# Tuning a minibinder against an archaemetzincin

The target is an archaemetzincin family Zn-dependent metalloprotease from unclassified Theionarchaea.

Target sequence: MTSLTCLRPRALKEDNLSLVPVGQVKKELLEILKDYLESLGLHITISDELPLPERGYNKKRNQYVVQPFITLAERLEGHNLLVTAADLYAPGLTFIFGYGPGPNAVISTARLKGSLLKERMIKEAVHELGHIFSLEHCPNHKCVMHFSNVLADTDYKNKEFCPQCQKLWPFQGK

Starting minibinder sequence: DEMKRRVEELKRELNIMVKEIEKLDPEYAKKARKLIKLIDKADEEQRELYAEFYRREFKRVLRELRRKEKEKKEQQ

Backbone model:
């Protein structure tokens, strides 16, 4: 897994974030994300489903390049976390779990399947949102902001920020 | 055609940004030139999307490099 994000939100420290399903995403997963992200101090709205982008599908790979998802998100107001079941890649990479260049991010559940799907999804969502709110990759292998190359890296790290990264998170958890 | 012209315009913009990046981070500039070559290796219908992705990434990198340079000067 790679995250290609390094961003700085424009001091938009507003706690509002929309979860935006792109393509069909199980409602249960969106509610699980909403509950966890609200525990981090965000106010979450789940939006109506948007269709998968008309461009960017790579038939040979059975994947979408990520750019059209970010372009779609830029048409939306505020901070948005797009959630898709489509498998994603970025140019030069074989796949990605998510991409959060700010003020928006997208995550893919395509490779997070199995009994650990919910935990993996939470970790990926929190990781990309950390980038949206100006956190960088963390050298602590147990921190949710640690870079993941493969699912094993994701399974090894926690869904929480380490103490240093927690200090940088701008919202008060509940 | 129109898409091919747009891709060439984007590549020119990318190369300009790489020259600016080179002034601040020559190692990344070297990597960025290799990444631009991936655009021509993509299927024709995907090339614009790759170029747009790199435009976003290079703008972000350049903005961050300029911010770090300004901070270093302000600490002197």
């Amino acid at each position: 897994m790679t995250s290609l994000t390094c961003l700085r939100p424009r001091a938009l420290k507003e706690d509002n974030l929309s979860l935006v399903p792109v393509g069909q995403v199980k409602k249960e997963l969106l509610e699980i994300l909403k509950d966890y992200l609200e525990s981090l101090g965000l106010h979450i709205t789940i939006s109506d489903e948007l269709p998968l982008p008309e461009r960017g599908y790579n038939k040979k790979r059975n994947q979408y390049v990520v750019q059209p998802f970010i372009t779609l998100a830029e048409r939306l107001e505020g901070h948005n976390l797009l959630v898709t079941a489509a498998d994603l890649y970025a140019p030069g990479l074989t796949f990605i779990f998510g991409y959060g260049p700010g003020p928006n991010a997208v995550i893919s559940t395509a490779r997070l399947k199995g009994s650990l799907l919910k935990e993996r999804m939470i970790k990926e969502a929190v990781h990309e949102l950390g980038h949206i709110f100006s956190l960088e990759h963390c050298p602590n292998h147990k921190c949710v902001m640690h870079f993941s190359n493969v699912l094993a890296d994701t399974d090894y790290k926690n869904k929480e920020f380490c103490p240093q990264c927690q200090k940088l998170w701008p919202f008060q958890g509940k | 055609d129109e898409m091919k012209r747009r891709v060439e315009e984007l590549k020119r913009e990318l190369n300009i940004m790489v020259k600016e990046i080179e002034k601040l981070d020559p190692e990344y500039a070297k990597k960025a030139r290799k990444l631009i070559k991936l655009i021509d290796k993509a299927d024709e219908e995907q090339r614009e999307l790759y170029a747009e992705f790199y435009r976003r990434e290079f703008k972000r990198v350049l903005r961050e490099l300029r911010r770090k340079e300004k901070e270093k000067k302000e600490q002197q």

All structures and changes in binding described here are computed predictions, not measurements.

## The early turns of the binder's third helix

The first variant carries Q46R/R60K. In the starting design, binder Gln46 rests against target Gly56 and hydrogen-bonds to the backbone of target Tyr57, while binder Arg60 has no lasting contact. Predicted binding is essentially unchanged. Arg46 keeps the backbone hydrogen bond and leans on target Asn58 instead of Gly56, and Lys60 stays free, so the exchange is probably an even one. The starting design remains the current lead.

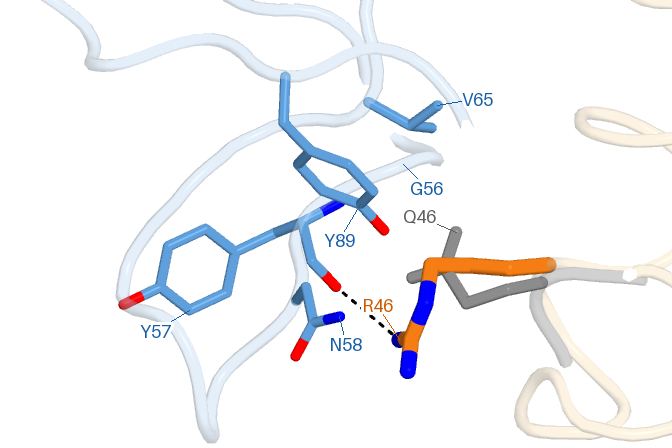
Q46R near target Gly56, Tyr57 and Asn58, with the old side chain in gray, the new one in orange and target residues in blue. In every panel, a dashed line is a polar contact in that particular model; a bond that most other predictions lack is treated as absent in the text.

L49M/Y50F alters two neighbors. Binder Leu49 nestles against target Arg55, Val65 and Pro68, and binder Tyr50 lies against target Val65, Tyr89 and Pro91, with a hydrogen bond to Tyr89. Predicted affinity falls sharply, and the binder can no longer be placed reliably on the target. Methionine is more flexible than leucine, and phenylalanine lacks tyrosine's hydrogen-bonding hydroxyl. Either difference could matter, although both mutations look conservative.

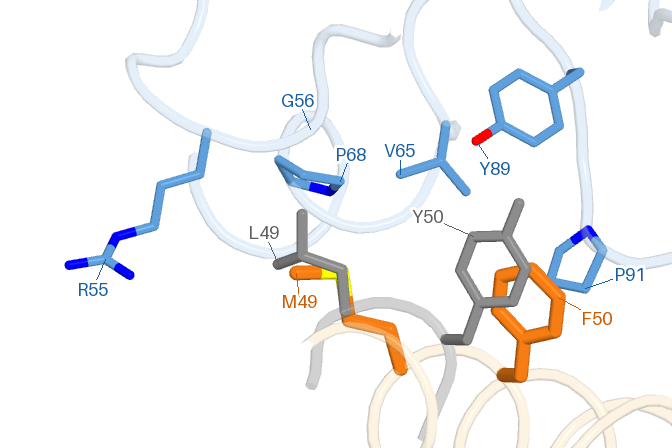
L49M/Y50F with target Arg55, Val65, Pro68, Tyr89 and Pro91.

E45A/L49Q replaces the same leucine along with binder Glu45, which only grazes target Arg55. The result is a predicted loss. Gln49 still meets target Val65 and Pro68 but no longer Arg55, and Ala45 makes no lasting contact. A polar amide is probably a poor substitute for leucine on this largely nonpolar patch.

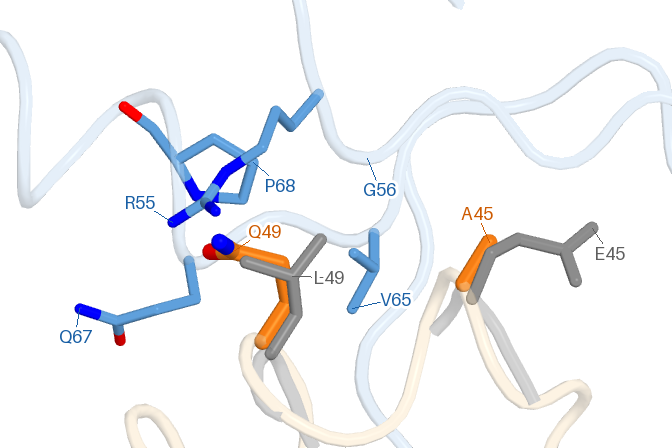
E45A/L49Q beside target Arg55, Val65 and Pro68.

## The middle of the helix and target Tyr99

In L38V/F53V, two hydrophobic side chains shrink. Leu38, on the binder's second helix, brushes target Pro91 and Gly92, whereas Phe53, on the third, sits among target Val66, Gln67, Ala90, Pro91 and Tyr99. Predicted binding is much weaker, and no dependable model of the complex emerges. Valine probably cannot fill the space of the aromatic ring, and its branched shape is less suited to a helix, though the two mutations cannot be judged separately.

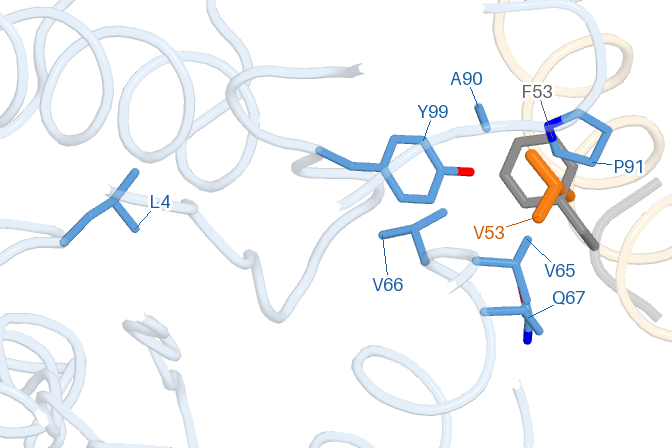
F53V among target Val66, Gln67, Ala90, Pro91 and Tyr99.

Y50E/R56M changes the tyrosine that bonds to target Tyr89, together with binder Arg56, which lies along target Ile70, Tyr99 and Pro101 and forms a salt bridge with Glu74. The pair is predicted to weaken binding. Met56 keeps the packing but cannot form the salt bridge, Glu50 touches only target Pro91, and binder Tyr54 loses its hydrogen bond to the Pro91 backbone. Putting a charge in place of a well-packed ring is a plausible cause.

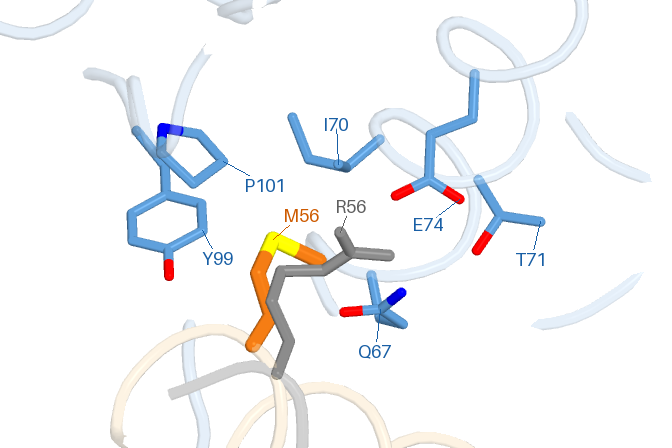
R56M with target Ile70, Glu74, Tyr99 and Pro101.

Q46S/F53L shortens the glutamine beside target Gly56 and Tyr57 and puts leucine into the broad site held by binder Phe53. Predicted affinity falls. The binder shifts, bringing its Ser46 against target Gln67 and its Leu38 against target Pro91. Leu53 retains only target Tyr99, against which binder Arg56 and Glu57 no longer pack. Hydrophobicity alone seems insufficient at position 53, where a large, flat ring may help set the helix in place.

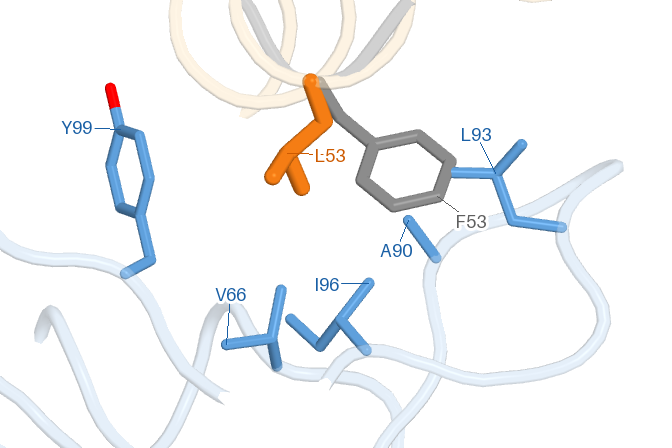
F53L with target Val66, Ala90 and Tyr99, the old binder superimposed on the new pose.

Next comes M3I/E57M. Met3, on the binder's first helix, makes glancing contact with target Arg55, and binder Glu57 both touches and hydrogen-bonds to target Tyr99. Predicted affinity rises, and this variant becomes the current lead. Neither new side chain holds a steady contact. Instead, binder Arg60 now hydrogen-bonds to target Tyr99 and rests on Pro101, while binder Arg56 gives up its packing on both. The benefit may therefore be indirect, arising from a rearrangement of neighboring side chains.

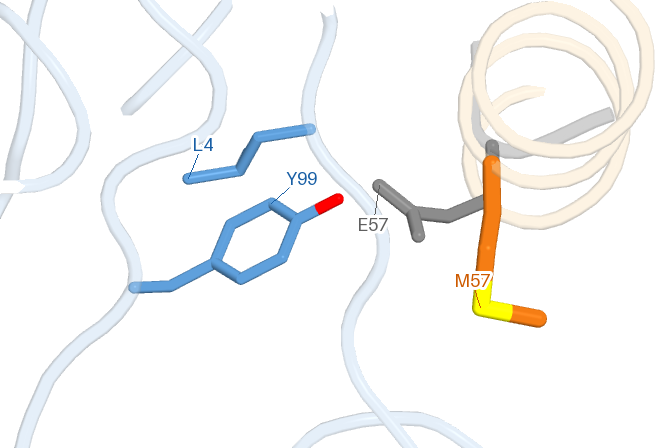
E57M beside target Tyr99.

## The charged flanks and their neighbors

Q46L/E48Y/E64V makes three binder positions more hydrophobic. Gln46 bonds to the backbone of target Tyr57, Glu48 forms a salt bridge with target Arg55, and Glu64 lies near the like charge of target Glu136. A large predicted loss follows, with the binding arrangement left uncertain. Giving up the hydrogen bond and salt bridge may cost more than any relief from repulsion returns.

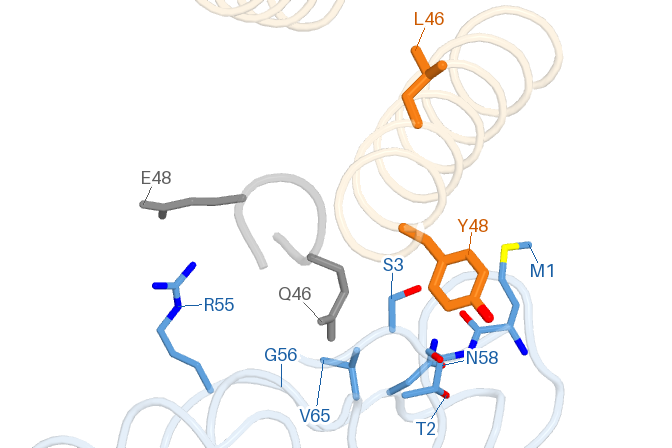
Q46L/E48Y near target Arg55, Gly56 and Asn58, with the variant overlaid on the earlier design's pose.

Y50F/E52K/R60P removes the hydroxyl that binder Tyr50 offers to target Tyr89, reverses the charge of binder Glu52 beside target Gln67, and replaces the arginine that now reaches target Tyr99 and Pro101. Predicted affinity drops steeply, and the modelled complex is too uncertain to read contacts from. Proline within a helix is an obvious suspect because it breaks backbone hydrogen bonding. However, Y50F also appears in an earlier large loss and may contribute here.

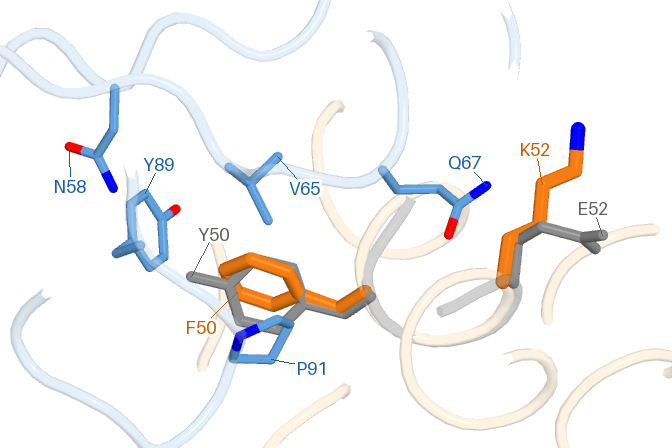
Y50F/E52K with target Val65, Gln67, Tyr89 and Pro91, the variant placed on the earlier design's pose.

I3M/R56T restores methionine at binder position 3, where isoleucine has no stable contact, and replaces Arg56, whose remaining interaction is the salt bridge to target Glu74. Predicted binding is stronger, and both mutations pass into the current lead. Thr56 hydrogen-bonds to target Gln67 and fits against Tyr99 and Pro101, while binder Arg60 gains hydrogen bonds to the target backbone at Gly100, Pro101 and His131. In exchange, binder Gln46 loses its contacts and binder Tyr54 its backbone hydrogen bond. Since Met3 makes no steady contact, the compact threonine is the likelier contributor, and the Glu74 salt bridge appears dispensable.

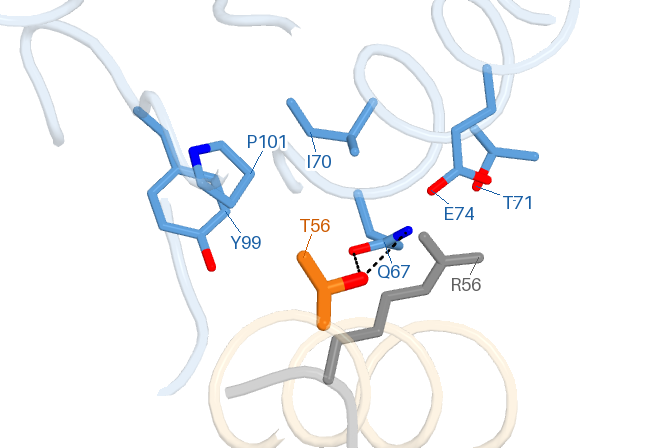
R56T among target Gln67, Glu74, Tyr99 and Pro101.

## Around target Val65 and Pro91

Y50T/Y54H/R67Y replaces both binder tyrosines that lie against target Pro91, as well as binder Arg67, which pairs with target Glu136. The combination is predicted to weaken binding greatly. Thr50 reaches Pro91 but not target Val65 or Tyr89, neither His54 nor Tyr67 holds on to the target, and binder Phe53 loses touch with target Gln67. Lost packing and the lost salt bridge probably add up.

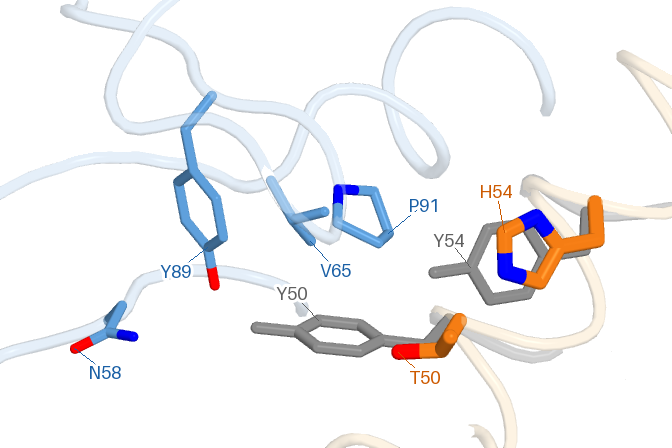
Y50T/Y54H with target Val65, Tyr89 and Pro91.

L49F/E64H enlarges the leucine lying against target Arg55, Val65 and Pro68 and removes the binder's negative charge near target Glu136. Predicted binding is far weaker. Phe49 keeps the leucine's partners and adds target Gly56, but the binder moves. Its Tyr50 loses target Val65 and the hydrogen bond to Tyr89, and its Arg60 loses the bond to target Pro101. The larger ring may pry the helix out of position, which shows how one residue can gain contact while the interface as a whole suffers.

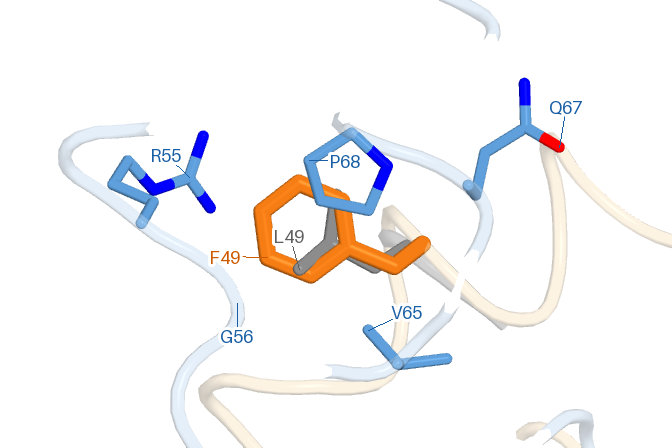
L49F beside target Arg55, Gly56, Val65 and Pro68.

D43P/Y54L changes binder Asp43, a loop residue now only skimming target Lys60, and Tyr54, which rests on target Pro91. Predicted affinity falls. Pro43 just reaches target Asn58, and Leu54 has no steady partner. Binder Leu38 and Gln46 pick up contacts, but Thr56 loses its hold on target Gln67 and Tyr99, and Arg60 its bond to target His131. Leucine may lack the reach or flat face needed to meet Pro91 from position 54, although the new proline could also disturb the loop.

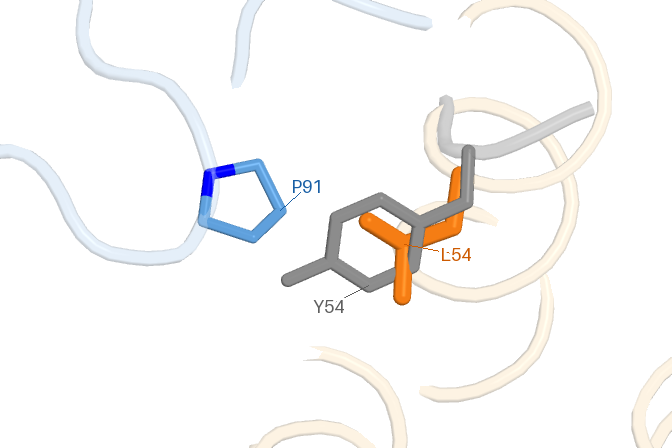
Y54L next to target Pro91.

L49F/F53K/R66E again puts a ring in place of binder Leu49. It also swaps binder Phe53, seated among target Val66, Gln67, Ala90, Pro91 and Tyr99, for lysine and reverses the charge of binder Arg66, which has no regular partner. The predicted loss is large, and the binder's position becomes uncertain. Burying a charge in a mostly nonpolar site is probably costly, and Phe49 may add to the damage.

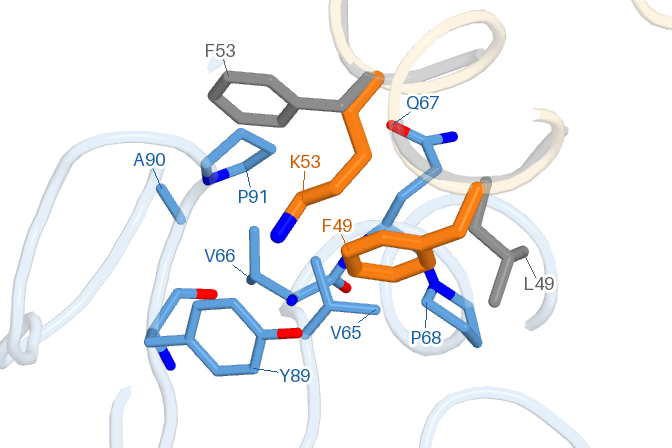
L49F/F53K with target Val65, Val66, Pro68, Ala90 and Pro91, the variant superimposed on the earlier design's pose.

D25S/Y54F/M57E alters a binder loop residue with no stable target contact, the tyrosine on target Pro91, and the methionine that lightly brushes target Tyr99. This gives a predicted gain, and the variant becomes the current lead. Phe54 keeps the contact with Pro91, the restored Glu57 hydrogen-bonds to Tyr99, and Ser25 stays uninvolved. Binder Gln46 returns to target Gly56 and Tyr57, while binder Arg60 loses its hydrogen bonds to the target backbone. Position 54 seems not to need a hydroxyl, but no single mutation can take the credit. Removing Glu57 and restoring it both accompany predicted gains, so its own value is unclear.

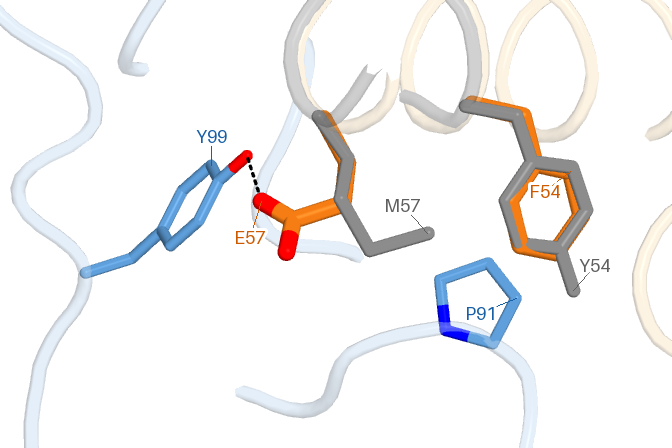
Y54F/M57E beside target Pro91 and Tyr99.

E45A/Y50L trims the glutamate that grazes target Arg55 and substitutes leucine for the tyrosine spanning target Val65, Tyr89 and Pro91. Predicted binding is weaker. Leu50 touches only Pro91, and binder Gln46 loses its contacts. Binder Glu52 takes over the salt bridge to target Arg55 from binder Glu48, and binder Glu57 settles against target Tyr99. These adjustments probably cannot make up for the tyrosine's reach and hydrogen bond.

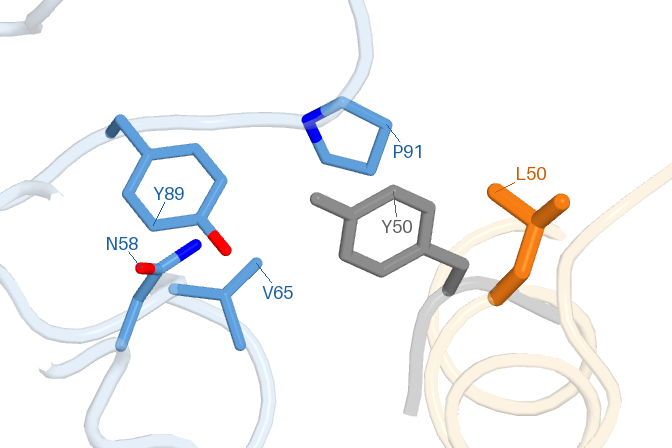
Y50L with target Val65, Tyr89 and Pro91.

E48R/F53E reverses the binder charge paired with target Arg55 and puts glutamate where binder Phe53 meets target Val66, Ala90 and their neighbors. Predicted affinity falls a long way, leaving no trustworthy model of the complex. Arg48 would probably repel target Arg55, and Glu53 would place a charge among nonpolar groups; either could be responsible.

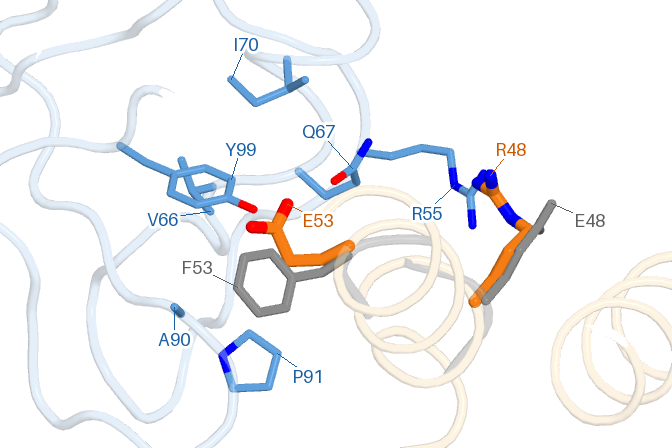
E48R/F53E near target Arg55, Val66, Ala90, Pro91 and Tyr99, the variant overlaid on the earlier design's pose.

## The interface as a whole

The best design differs from the start by D25S/Y54F/R56T, positions 3 and 57 having returned to their original residues. Its predicted binding is far stronger than that of the starting design, and its interface is modelled with confidence.

Final minibinder sequence: DEMKRRVEELKRELNIMVKEIEKLSPEYAKKARKLIKLIDKADEEQRELYAEFFRTEFKRVLRELRRKEKEKKEQQ

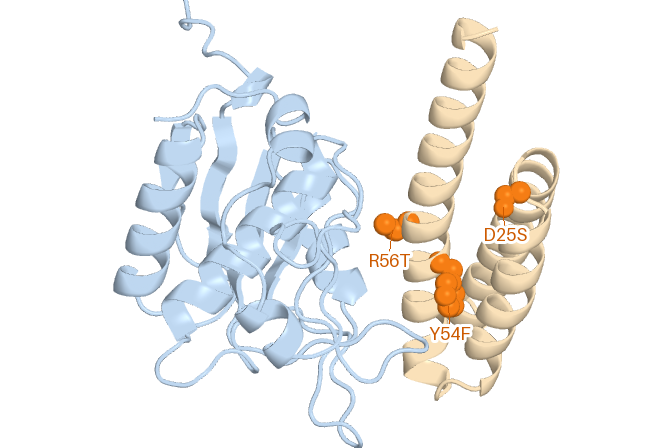
The final complex, with the target in pale blue, the binder in pale orange and the side chains that differ from the start as orange spheres.

The predictions favor an interface carried by the binder's third helix, centered on Leu49, Tyr50 and Phe53. Leucine suits the patch at target Val65 and Pro68, tyrosine supplies both a ring and a hydrogen bond for target Tyr89, and phenylalanine fills the site among target Val66, Ala90, Pro91 and Tyr99. Every variant that changes one of these gives a predicted loss, though always in company with other mutations.

Around that center, the favored binder has phenylalanine at position 54 against target Pro91 and a small, hydrogen-bonding threonine at 56 beside target Gln67. Its polar residues line the edges, with Gln46 at the backbone of target Tyr57, Glu48 opposite target Arg55, Arg60 and Arg63 at target Pro101, and Arg67 and Lys68 opposite target Glu136. The predictions argue against shrinking or charging the central aromatic residues, making position 49 bulkier or polar, putting proline in the helix, and assuming that a conservative mutation is harmless.